User: Which surface of bacterial alkylmercury lyase does this minibinder cover?

Target: MIVPGRRRTTRACYKPCRMAEPRLMDRMFQRIMRGLVETGRAPHYAELARALGLSTDEGRLILHDVMQAYPIGWLHPETDYIASFPPLNNLPTQYRISARGEQRWFAQCGFEATSVTWLFPGETVRIDAPCLDCGDPVTVEMRDGRITWLDPPEIVGHLNYGFGASRGKPQFL

Starting binder: MDDDDDDDDGTVSLRRIFRDFSRRLARIFGRLWRLDDDDDDDESLFAEYRRLFSAIIFYFHIRR

The two are predicted to dock like this:
Amino acid sequence: MIVPGRRRTTRACYKPCRMAEPRLMDRMFQRIMRGLVETGRAPHYAELARALGLSTDEGRLILHDVMQAYPIGWLHPETDYIASFPPLNNLPTQYRISARGEQRWFAQCGFEATSVTWLFPGETVRIDAPCLDCGDPVTVEMRDGRITWLDPPEIVGHLNYGFGASRGKPQFL
Amino acid sequence: MDDDDDDDDGTVSLRRIFRDFSRRLARIFGRLWRLDDDDDDDESLFAEYRRLFSAIIFYFHIRR
Repeated sequence: MIVPGRRRTTRACYKPCRMAEPRLMDRMFQRIMRGLVETGRAPHYAELARALGLSTDEGRLILHDVMQAYPIGWLHPETDYIASFPPLNNLPTQYRISARGEQRWFAQCGFEATSVTWLFPGETVRIDAPCLDCGDPVTVEMRDGRITWLDPPEIVGHLNYGFGASRGKPQFL
Repeated sequence: MDDDDDDDDGTVSLRRIFRDFSRRLARIFGRLWRLDDDDDDDESLFAEYRRLFSAIIFYFHIRR
């Protein structure tokens, strides 16, 4: 079974088997996250390139290095546009996040959504989502890593990743 | 309602999760906001960050 090259591009993007240097990867990652936090949207790769002092083409390649190394983030299919960069999603989701009086941020699960509190130091972050099973509204408010409000108070996390659950703890604890 | 259930039925306390992760999250996210990134070459910020968000997935559920 053979699937010829990528449908979006006819030119294979040959890269040596080397990723960008770790420091440059960190800088690209920081710029993506800062952009998402500041605006609710991921920056275009040309904006990222300018912020890092790179050519537009270099910025595109470094973005792809980052996305390849981040298996739970992805680009919109056949584009260079960021679709998901956990803990934030570039499109609206069921996990709606408000800060600074605006609902501009979105996550894909409860861990991602609650982690966002650390991206907004000193601010109250509000998360609105439907209950996994019944759809009733759930509200969680957090400030500086602390849960300050649960409505309803019976909210728990449902572990849907089989990894570690049979042991009573997440694997990396 | 501060019920500290272990995940014997696939559920986990929200407060307990953040007790377990808060130092790591605070350190990682503190590095995002530093103006100068003149760090040593111990561990890449991105490498640490991606491993964290690959480790646990949960969804909000109302326990009845």

Advisor: It covers a broad, largely hydrophobic surface. The binder's two helices lie over the target's helical region, around F29, Y70, F111 and W118, while its short strand pairs with the target's backbone around V156 to H158. The structures and outcomes here are all predictions, with no measured affinities behind them.

User: With the starting design as the baseline, what does L to Q at binder position 14 do?

Advisor: It is predicted to impair binding. L14, in the first helix, packs against the target's I155 and V156. Polar glutamine probably suits that greasy patch poorly, though the variant has no reliable pose to show it.

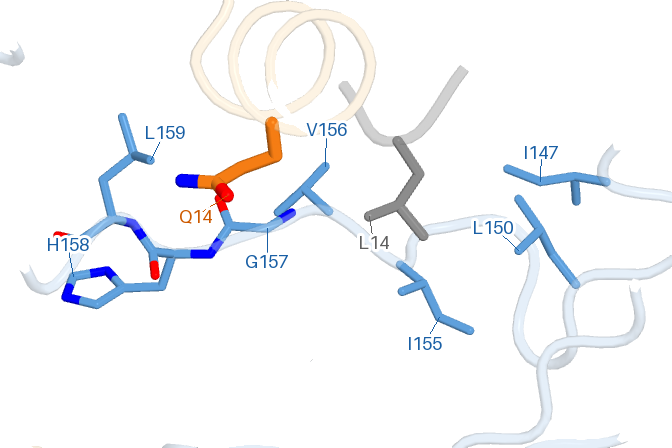
L to Q at position 14, overlaid on the baseline pose near target I155 and V156, with the old side chain gray, the new one orange and target residues blue. Dashes in these pictures mark polar contacts in a single prediction; a bond that most other predictions lack is treated as absent in the text.

User: What about L to E at position 14, with L to K at position 52?

Advisor: That variant ranks far worse, and its placement is uncertain. L52, in the second helix, normally rests on the target's F111, so both mutations put charges at hydrophobic contacts. Burying either could be costly.

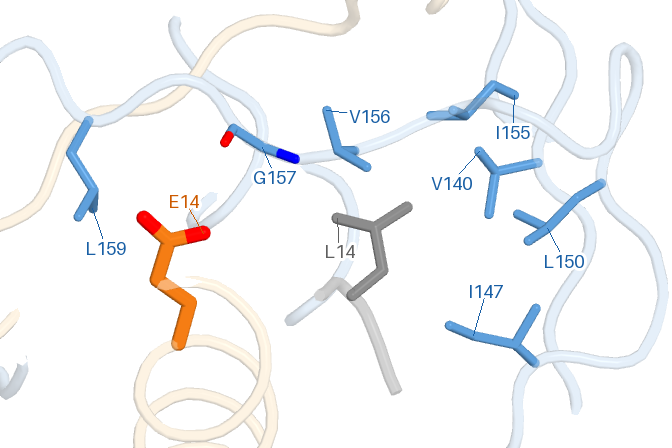
L to E at position 14, overlaid on the baseline pose near target I147, I155 and V156.

User: And T to Y at position 11, with I to A at position 62?

Advisor: The ranking hardly moves. The loop tyrosine touches the target's G157 and H158 instead of V156. In the strand, alanine keeps target C131 and P152 but no longer reaches V138. New packing by the binder's L14 may offset that loss.

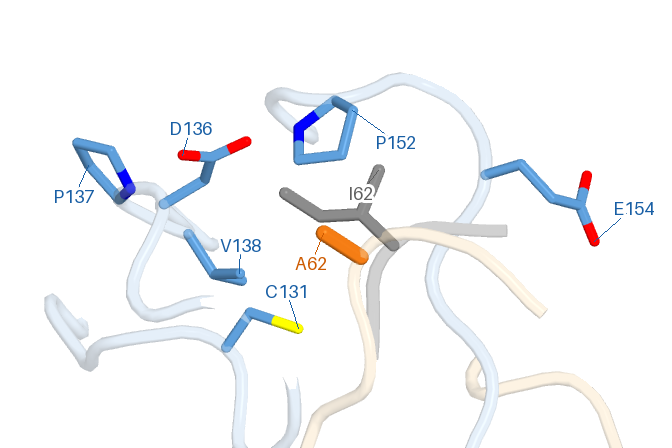
I to A at position 62, with target C131, V138 and P152.

User: How about V to I at position 12 and Y to D at position 59?

Advisor: Together they are computed to be unfavorable, and no dependable pose emerges. V12 lies against target G157 and L159, and the strand's Y59 against Y95, C109, L132 and N160. Replacing a broad ring with a short acid is the likelier culprit, but the mutations are not separated.

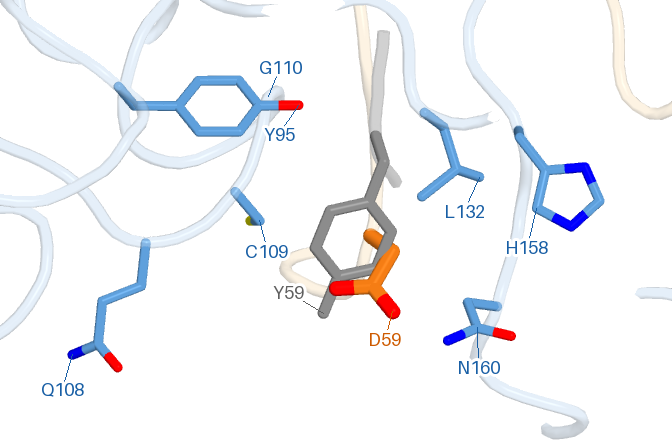
Y to D at position 59, overlaid on the baseline pose near target Y95, C109 and L132.

User: Does D to P at position 39 matter?

Advisor: Predicted binding is essentially unchanged. The aspartate, in the loop between the helices, has no lasting target contact, and proline only grazes the target's R23.

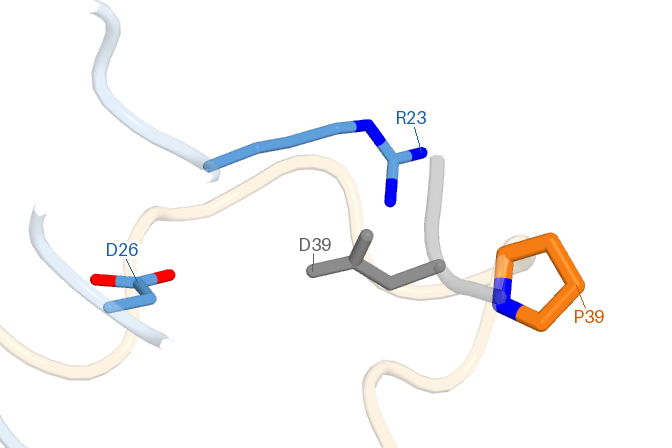
D to P at position 39, with target R23 and D26.

User: What of F to Y at position 18, with A to V at position 55?

Advisor: The pair is computed to be neutral. F18, in the first helix, packs on target T114, W118 and M142. Tyrosine keeps W118 and trades the others for G145 and R146, hydrogen bonding to the G145 backbone. Position 55 only skims the target with either residue.

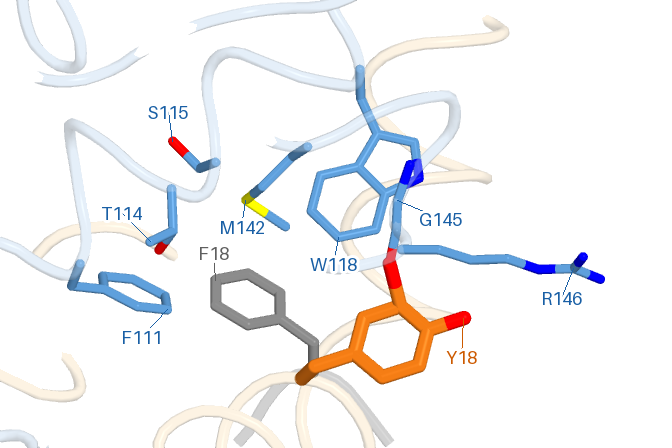
F to Y at position 18, with target W118, G145 and R146.

User: And F to S at position 18, with F to H at position 60?

Advisor: This is a poorer predicted binder, with no trustworthy pose. The strand's F60 normally sits among target Y95, T114, I127, V138, V140 and I155. Histidine is probably too polar for that pocket, and serine gives up the ring at 18, so either could be responsible.

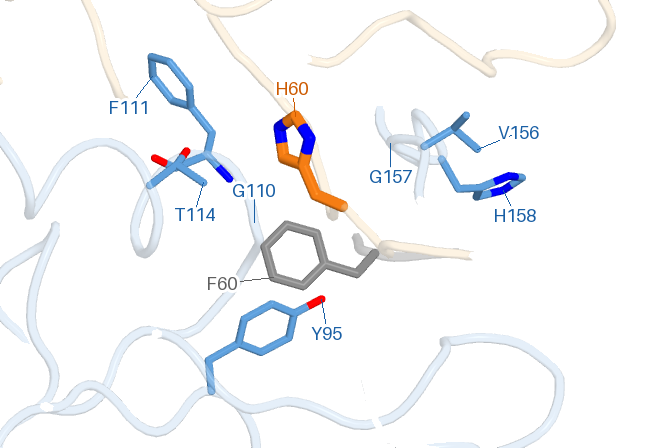
F to H at position 60, overlaid on the baseline pose near target Y95, G110 and T114.

User: What happens with H to K at position 61?

Advisor: It is predicted to improve binding, and it joins the baseline. The strand's histidine hydrogen bonds to the target's D133. Lysine makes a salt bridge there, adds packing on H158 and keeps the backbone pairing with V156. A full positive charge beside the acid plausibly explains the gain.

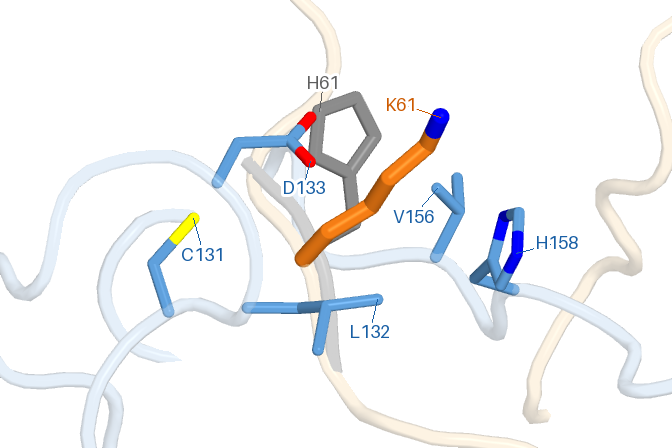
H to K at position 61, with target D133, V156 and H158.

User: How do R to A at position 50 and F to M at position 58 fare?

Advisor: They rank about level with the baseline. Alanine in the second helix still touches the target's Y70. In the strand, methionine keeps phenylalanine's packing on target G110, F111, G157 and L159, and its backbone bond to G110.

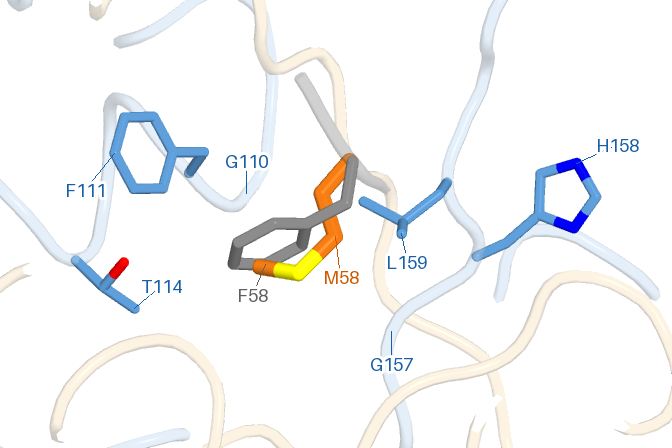
F to M at position 58, with target G110, F111, G157 and L159.

User: What about L to H at position 14, with I to Y at position 17?

Advisor: They are predicted to destabilize the complex. Histidine loses leucine's hold on target I155 and V156, and tyrosine only brushes F111, where isoleucine packed. This fits a hydrophobic preference at 14, although both mutations may contribute.

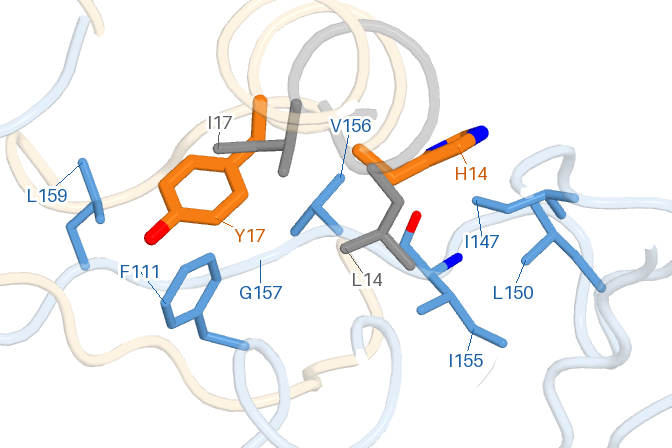
L to H at position 14 and I to Y at position 17, with target F111, I155 and V156.

User: And V to I at position 12, with I to H at position 57?

Advisor: That combination ranks better, and both mutations enter the baseline. I12 keeps valine's contacts with target G157 and L159. In the loop before the strand, H57 packs on target Y161, giving up isoleucine's contacts with C109 and N160, including a backbone bond. These contacts don't readily explain the gain.

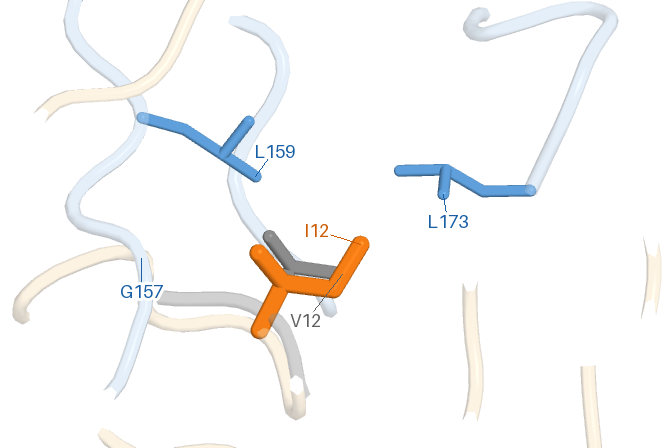
V to I at position 12, with target G157, L159 and L173.

User: What does F to Q at position 18 do, alongside L to Q at position 32?

Advisor: It makes little predicted difference. Q18 leaves the pocket around target W118 for R146 and a hydrogen bond to the I147 backbone. Late in the first helix, Q32 loses leucine's contacts with target Q30, M33 and R34. The binder's I17 and I28 gain packing on target W118 and F29, perhaps compensating.

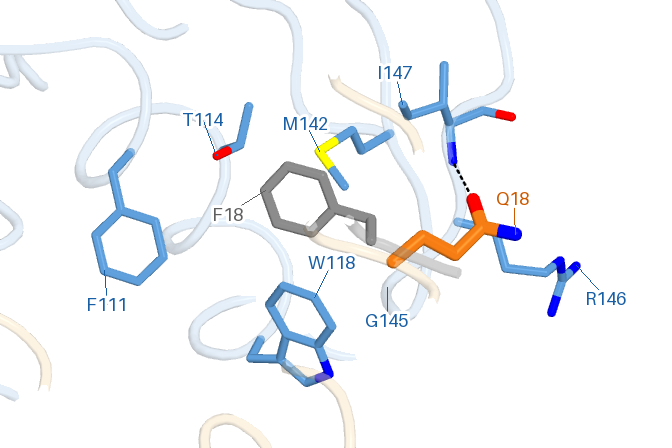
F to Q at position 18, with target W118, R146 and I147.

User: What about F to M at position 58 on its own?

Advisor: On this baseline it is computed to be unfavorable. Methionine touches the same target residues as phenylalanine, though contacts with target F172 and L173 disappear elsewhere. A flat ring may fit better against G110 and G157, but the earlier neutral pair suggests that the cost depends on context.

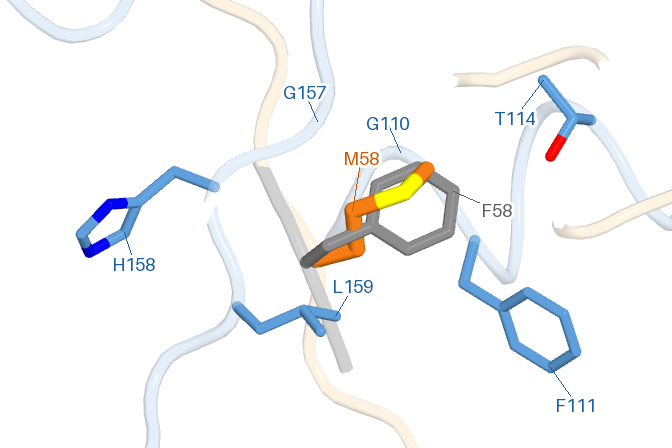
F to M at position 58, with target G110, F111, G157 and L159.

User: And M to Q at position 1, with D to E at position 6?

Advisor: The variant ranks much as the baseline does. Both sit in the binder's N-terminal tail. Position 1 stays free of steady contact, while the longer glutamate reaches target K169 without apparent benefit.

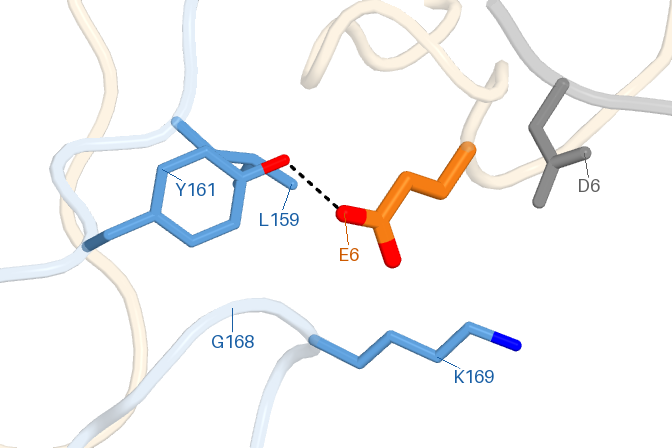
D to E at position 6, with the old binder overlaid on the new pose near target K169.

User: How about I to V at position 12, with Y to H at position 59?

Advisor: The pair is predicted to impair binding. Valine retains isoleucine's contacts. H59 still packs on target Y95, C109 and L132 and gains a hydrogen bond to Y95, but loses N160. The smaller ring may cover this patch less well, though the change at 12 could also count.

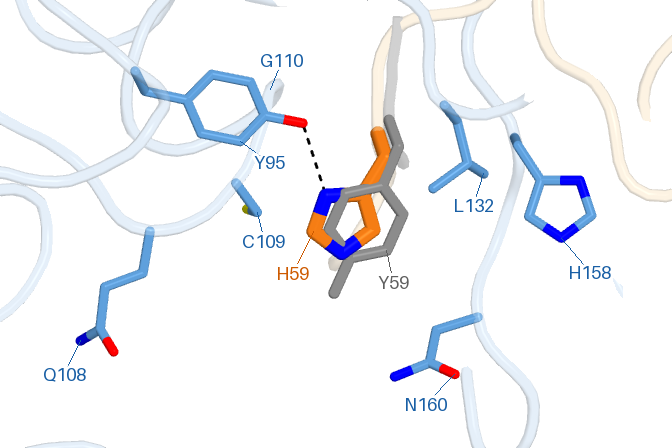
Y to H at position 59, with target Y95, C109, L132 and N160.

User: What if H goes back to I at position 57?

Advisor: The result is a poorer predicted binder. Isoleucine exchanges target Y161 for C109, N160 and F172 and restores the N160 backbone bond, while the first helix loses contacts with target F172 and L173. The chemical reason is unclear, but this single mutation shows that the predictions prefer histidine here.

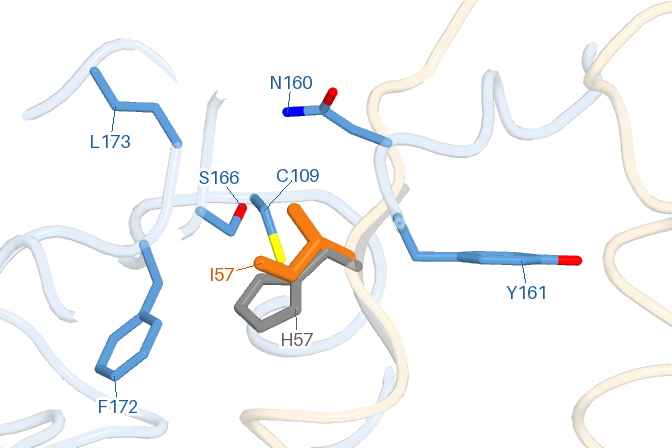
H to I at position 57, with target C109, N160, Y161 and F172.

User: And F to E at position 58?

Advisor: It is predicted to destabilize the complex greatly. Glutamate holds none of the ring's contacts with target G110, F111, G157 and L159, and the binder shifts position. This hydrophobic slot probably cannot accommodate a charge.

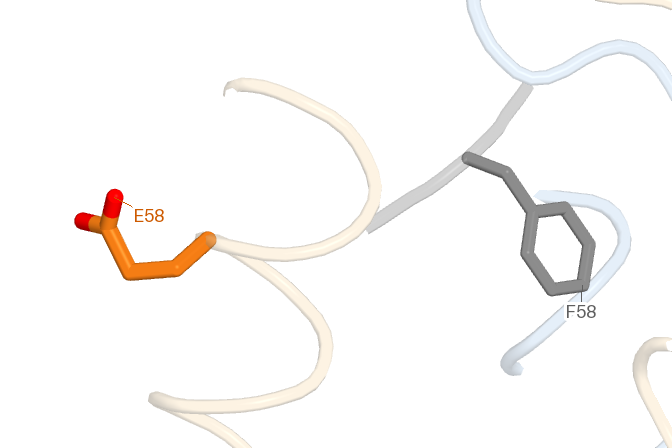
F to E at position 58, with the old binder overlaid on the new pose and no target residue near enough to draw.

User: What about D to V at position 9, with R to S at position 50?

Advisor: The effect is computed to be negligible. The tail's valine just grazes target L159. Serine keeps target Y70 but loses arginine's packing on P71 and hydrogen bond to the A69 backbone, suggesting that these add little.

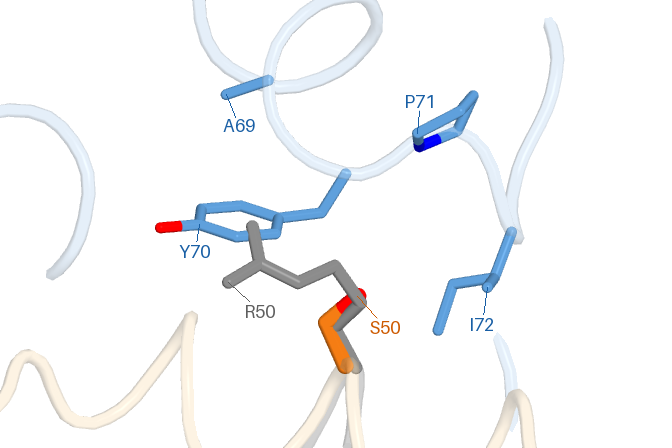
R to S at position 50, with target A69, Y70 and P71.

User: How do A to D at position 26 and L to F at position 32 fare?

Advisor: They are computed to be favorable, and the baseline takes both. In the first helix, the binder's D26 hydrogen bonds to target W118, where alanine only packed. F32 keeps leucine's packing on target Q30, M33 and R34 and extends to F29 and L119. The binder's W33 also gains a bond to the W118 backbone. Either mutation could drive the gain.

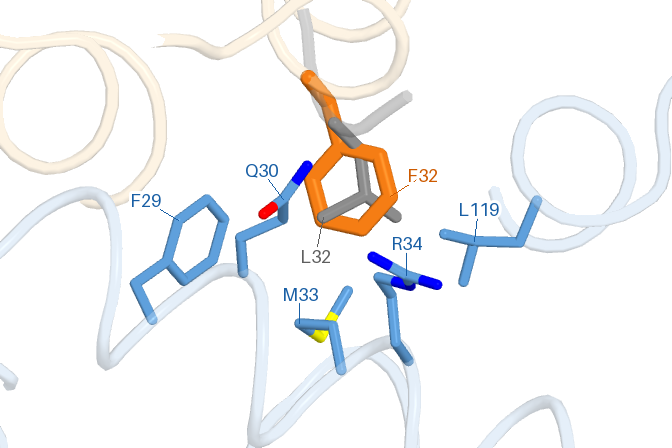
L to F at position 32, with target F29, Q30, M33, R34 and L119.

User: Which design is best overall?

Advisor: That one ranks far better than the start, with a confidently predicted interface. It carries V to I at position 12, A to D at position 26, L to F at position 32, I to H at position 57 and H to K at position 61.

Final binder: MDDDDDDDDGTISLRRIFRDFSRRLDRIFGRFWRLDDDDDDDESLFAEYRRLFSAIHFYFKIRR

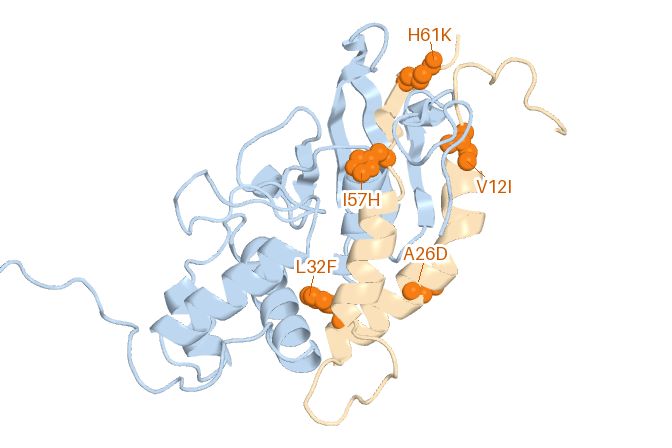
The final complex, with the target pale blue, the binder pale orange and the mutated side chains as orange spheres.

User: So what does this target want from a binder?

Advisor: The predictions favor a backbone-paired strand with large aromatic side chains: F58 against target F111 and L159, Y59 against Y95 and L132, and F60 in the hydrophobic pocket. The evidence is firmest at 58, since 59 and 60 change only alongside other positions. They also favor lysine at 61 beside target D133, and histidine at 57, which in the final design meets C109, N160 and F163.

In the first helix, they favor leucine at 14 against target I155, and the pairing of an acceptor at 26 for W118 with an aromatic at 32. The binder's F46, Y49 and F53 anchor the second helix in the model but remain untested. The tail and positions 39, 50 and 62 look tolerant, and 18 accepts tyrosine or glutamine in variants where it finds a backbone hydrogen bond.

The main things to avoid are polar residues at 14, a charge at 58, and probably smaller, more polar replacements for the rings at 59 and 60.